Biochemist: The target is a bacteriocin from Vibrio, with this sequence: MFNSWDLETSNTIEIETSEGRFLVDKKLNDVISDEYLIDINGRLSLNHIQRLPNKLAVVFGNSTVEVSEEDIKVIGRIAVALERI

The starting minibinder is: SVELRNLSARDLRQLRRGFAILRVTIRREPSPGPVTFRMIFRSANGRVDRAEMVAFVASQLAGWGVRERDVVFDPATGIAIIRIPNPRRPAQ

Structural biologist: Every structure and every effect on binding described here comes from computation, not from an experiment.

Biochemist: The first design is S43→P, in a binder loop where serine only grazes target R77. Is that likely to hurt the interaction?

Structural biologist: No, it is predicted to help, and this design becomes the incumbent. The backbone of P43 hydrogen-bonds to target R77. Proline restricts backbone motion, so it may hold the loop in a shape suited to that bond.

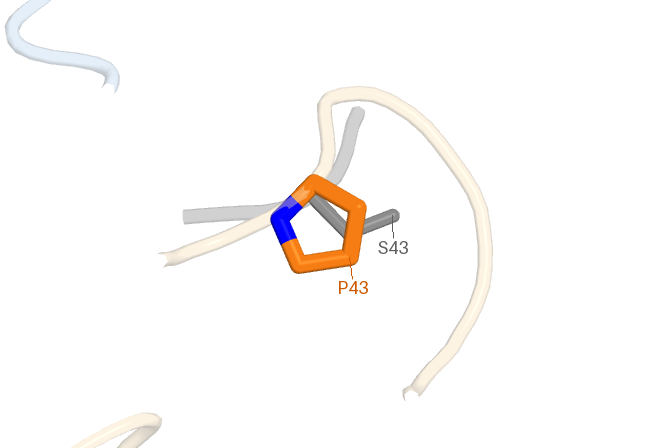
Close-up of S43→P, with the old side chain gray and the new one orange; target residues are blue in close-ups, but none is near enough to appear here. Throughout, dashed lines are the polar contacts of just the one model drawn; the description keeps to bonds found in a majority of the models.

Biochemist: On the binder's first strand, F37 rests against target L82, E83 and R84, and F41 against target V80. Should F37→L/F41→L be avoided?

Structural biologist: Yes, predicted binding drops sharply. L37 keeps only target L82, and L41 just brushes target W5. The binder shifts, and its first helix loses contacts with target T12, E14 and R21. The smaller leucines may underfill the interface, though their effects aren't separated here.

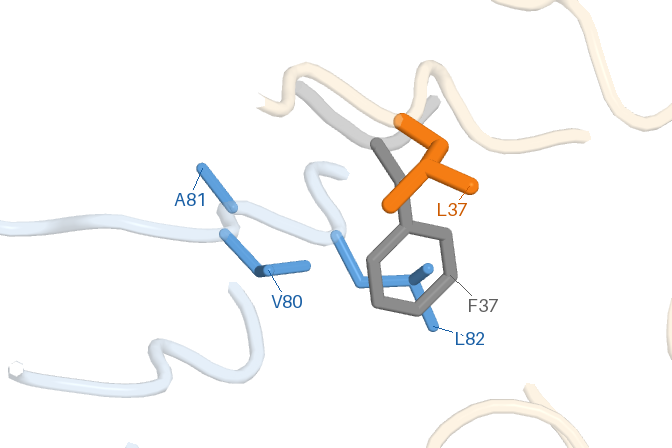
F37→L with target V80, A81 and L82, the old binder overlaid on the new pose.

Biochemist: Would F41→D, replacing the ring that meets target V80, be preferred over the incumbent?

Structural biologist: No, the incumbent is expected to bind far better. The variant has no reliable placement, so its contacts are unknown. A charge probably fares poorly beside valine, which cannot make up for the water that aspartate would shed.

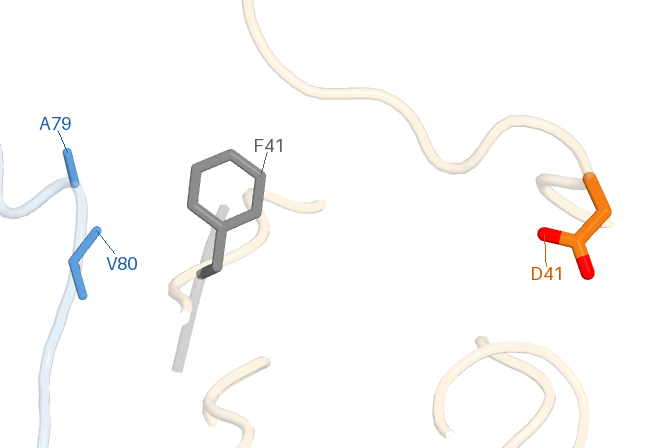
F41→D overlaid on the earlier pose, with target A79 and V80.

Biochemist: Binder F37 touches target L82, E83 and R84, while I40, on the same strand, meets target A81 through packing and a backbone hydrogen bond. Does F37→L/I40→L represent an improvement?

Structural biologist: No, a predicted regression. L40 keeps isoleucine's contacts, but L37 retains only target R84. Binder R13 gains a salt bridge to target E8 and binder R38 settles against target E83, while binder R17 loses its hydrogen bond to target T12. Losing the broad ring at 37 is a plausible cause, but neither substitution is isolated.

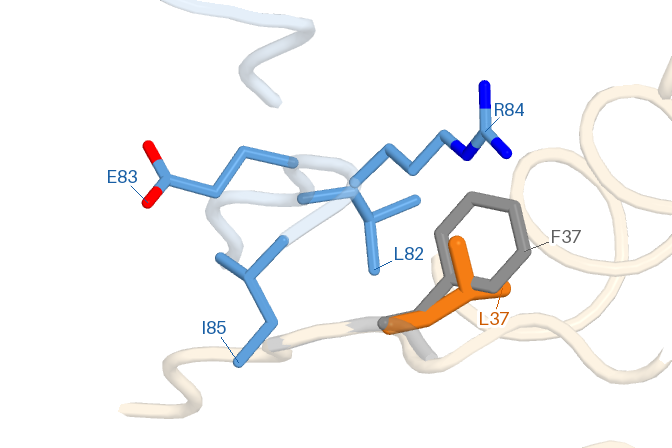
F37→L beside target L82, E83, R84 and I85.

Biochemist: The binder's strand residue R38 pairs backbones with target E83, forms a salt bridge to it and leans on target I85. Its loop residue A44 skims target L28 and R77. Does R38→E/A44→L show enhanced predicted affinity?

Structural biologist: No, computed affinity is greatly diminished, and no dependable complex emerges. Glutamate could repel target E83, although this pair leaves the leucine's role open.

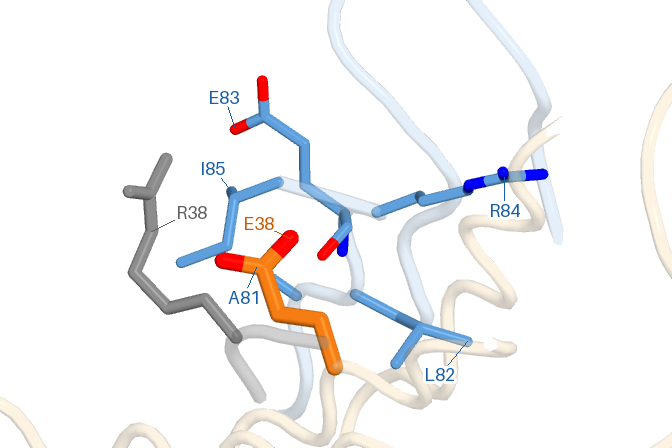
R38→E superimposed on the earlier pose, with target A81 through I85.

Biochemist: Binder loop residue R42 forms a salt bridge with target D34 and backbone hydrogen bonds with target R77 and A79, while sitting near R77's like charge. Is R42→D likely to hurt?

Structural biologist: Yes, it is predicted to hurt badly, leaving the binder's position uncertain. Aspartate might suit target R77, but trading attraction to D34 for repulsion probably outweighs that.

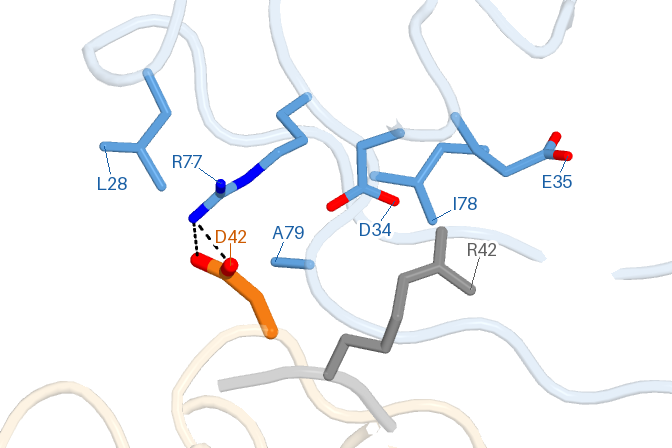
R42→D among target L28, D34, E35, R77, I78 and A79.

Biochemist: Should R38→G be avoided? It removes the binder side chain that reaches target E83 and I85.

Structural biologist: Yes, modelled binding falls steeply, with no trustworthy pose. Glycine can still make backbone hydrogen bonds, but it offers no salt bridge and little packing, and its flexibility may loosen the strand.

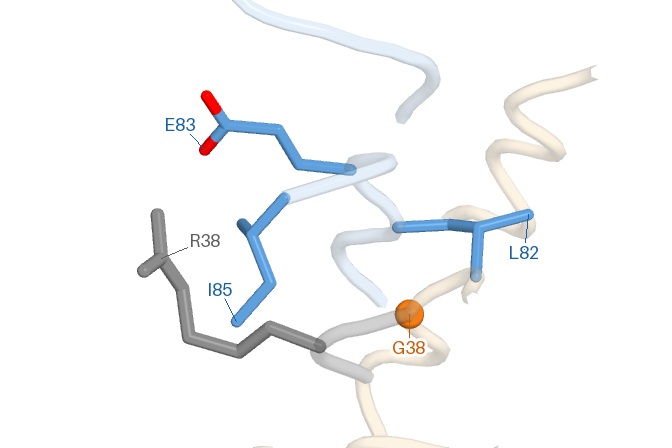
R38→G placed on the earlier pose, with target L82, E83 and I85.

Biochemist: In the binder's first helix, T25 hydrogen-bonds to target R21. Would T25→Q be preferred for engaging the target?

Structural biologist: No, neither is predicted to bind better, so the incumbent stays. Q25 lies against target R21 without the hydrogen bond. Binder I21 and E29 pick up target L82 and R84 respectively, while binder F37 lets go of target L82 and E83. Gains and losses may simply cancel.

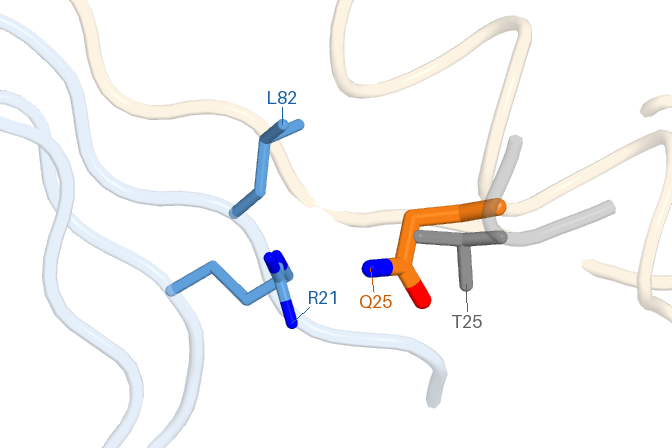
T25→Q beside target R21 and L82.

Biochemist: M39, on the binder's first strand, nestles against target V80 and L82. Does M39→Y represent an improvement?

Structural biologist: No, a large predicted regression, without a credible bound arrangement. A rigid, bulky ring with a polar tip may not fit where flexible methionine does.

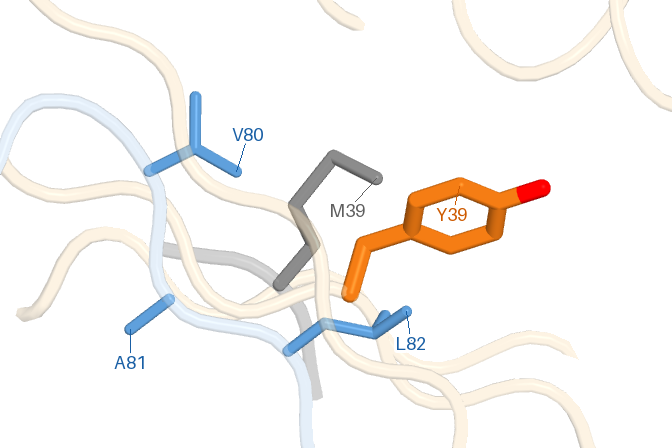
M39→Y overlaid on the earlier pose, with target V80, A81 and L82.

Biochemist: Does M39→P, replacing that same contact with target V80 and L82, show enhanced modelled affinity?

Structural biologist: No, it is predicted to be much diminished, and the pose is again unresolved. Proline lacks methionine's reach and a backbone NH, so it probably costs packing and distorts the strand that pairs with the target.

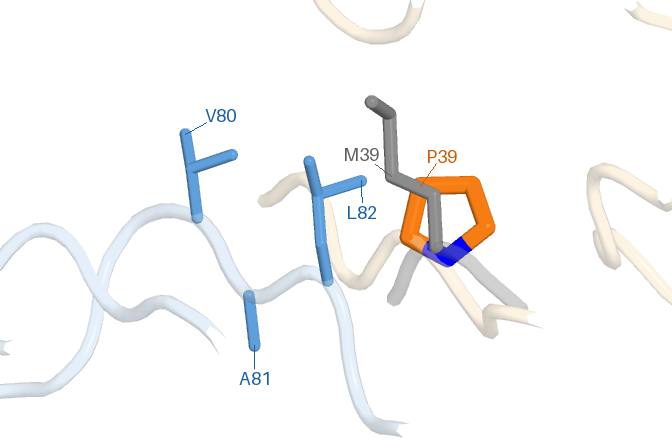
M39→P beside target V80, A81 and L82.

Biochemist: Back at binder R38, the partner of target E83 and I85, is R38→E alone likely to hurt?

Structural biologist: Yes, the predicted harm is severe, and the binder finds no convincing placement. The reversal is therefore damaging even without A44→L. Since glycine also fares badly, losing arginine's contacts may matter regardless of any added repulsion.

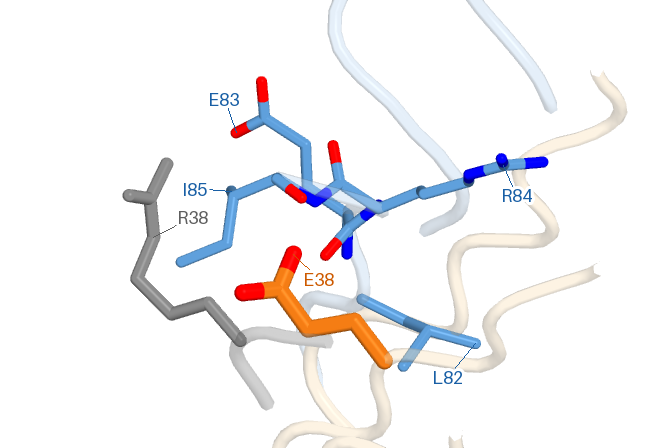
R38→E set onto the earlier pose, with target L82, E83, R84 and I85.

Biochemist: Binder F41 contacts target V80, and the backbone of binder P43 bonds to target R77. Should F41→D/P43→A be avoided?

Structural biologist: Yes, expected binding plunges, and no new contacts can be assigned. F41→D alone already causes a large drop, so this says little about alanine.

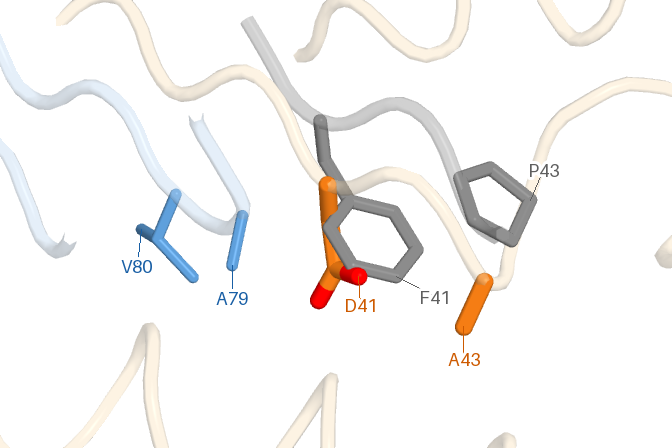
F41→D/P43→A with target A79 and V80.

Biochemist: I21, in the binder's first helix, sits against target E14, R21 and L23. Would I21→F be preferred over the incumbent?

Structural biologist: No, the incumbent is predicted to bind better. F21 touches the same residues, but binder R17 and P43 lose their hydrogen bonds to target T12 and R77, and binder F37 loses target E83. The larger ring may nudge other parts of the interface out of place.

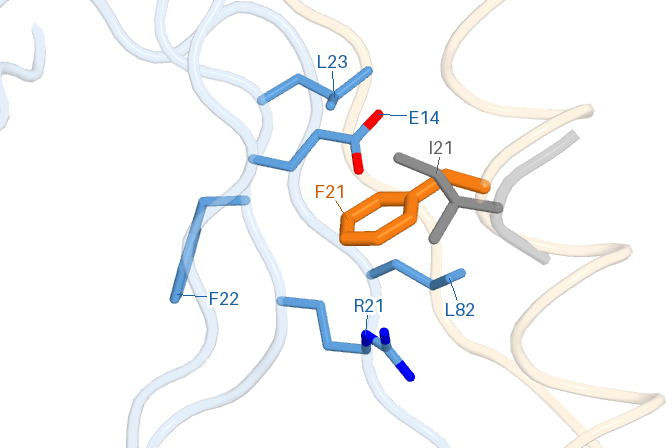
I21→F among target E14, R21, F22, L23 and L82.

Biochemist: Binder I40 touches target A81 and pairs with its backbone. Does I40→R represent an improvement?

Structural biologist: Yes, a predicted improvement, and it joins P43 in the incumbent. R40 keeps the backbone bond, forms a salt bridge with target D34 and lies along target E35. Matching this acidic patch seems to outweigh the loss of binder R17's hydrogen bond to target T12 and binder F41's packing against target V80.

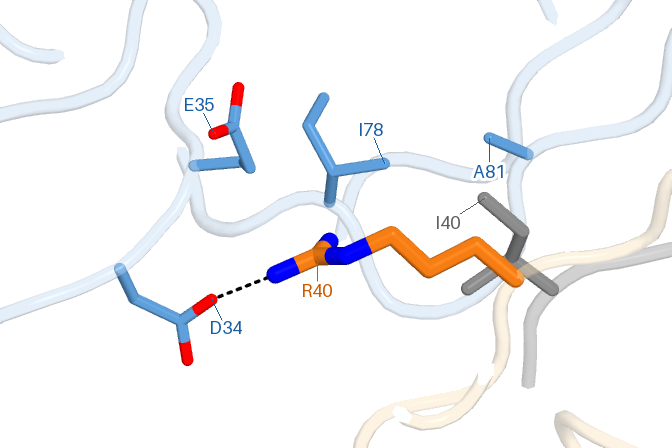
I40→R with target D34, E35, I78 and A81.

Biochemist: Binder F41 now makes only glancing contact with target A79 and V80. Does F41→L show enhanced computed affinity over this incumbent?

Structural biologist: No, predicted affinity is diminished. Yet L41 packs against target V80, and binder Q14 gains packing with target D25, so the contacts don't explain the result.

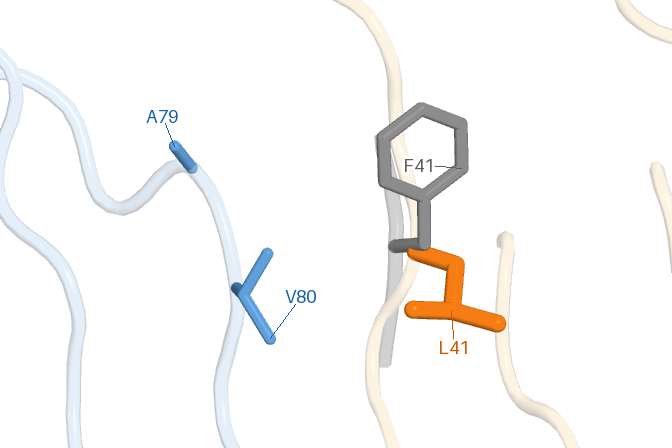
F41→L beside target A79 and V80.

Biochemist: In the binder's first helix, V24 has no lasting target contact, and T25 now scarcely reaches target R21 and L82. Is V24→E/T25→M likely to hurt?

Structural biologist: No, it is expected to help, and both substitutions are kept. E24 forms a salt bridge with target R21, and M25 rests on target R21 and L82. Binder I21 gains target L82 and binder E29 gains target R84, while binder F37 and M39 lose target L82 and V80 respectively. Charge pairing and longer hydrophobic reach could both contribute, but neither can be credited alone.

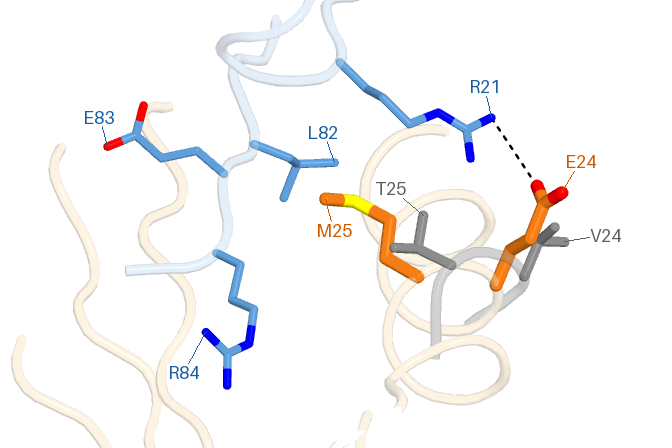
V24→E/T25→M with target R21, L82, E83 and R84.

Biochemist: Which design ranks highest overall?

Structural biologist: The one carrying V24→E/T25→M/I40→R/S43→P. It is predicted to bind far better than the start, with a confidently modelled interface. Its sequence is: SVELRNLSARDLRQLRRGFAILREMIRREPSPGPVTFRMRFRPANGRVDRAEMVAFVASQLAGWGVRERDVVFDPATGIAIIRIPNPRRPAQ

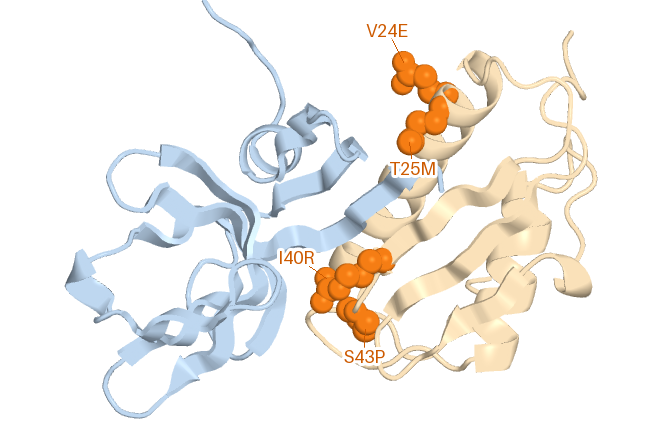
The whole final complex, with the target pale blue, the binder pale orange and side chains that differ from the start as orange spheres.

Biochemist: What does this target want from a binder?

Structural biologist: The predictions favor a strand that pairs with the target's backbone, joining binder positions 36, 38 and 40 to target I85, E83 and A81. They prefer phenylalanine at binder 41, methionine at 39 against target L82, and proline at 43 in the following loop. Phenylalanine at 37 also looks worth keeping, though it is only ever changed alongside another residue.

On the binder's helix, R10 and Q14 make polar contacts with target D25, although neither is varied. Isoleucine is favored over phenylalanine at 21, and glutamate at 24 together with methionine at 25 suits the surface around target R21 and L82. The target's acidic residues appear to call for positive partners, with binder arginines at 38 for E83 and at 40 for D34. Arginine also beats aspartate at binder 42, even though its salt bridge is absent from the final model.

The predictions disfavor acidic residues at binder 38, 41 and 42, glycine at 38, tyrosine or proline at 39, and shrinking the ring at 41 to leucine.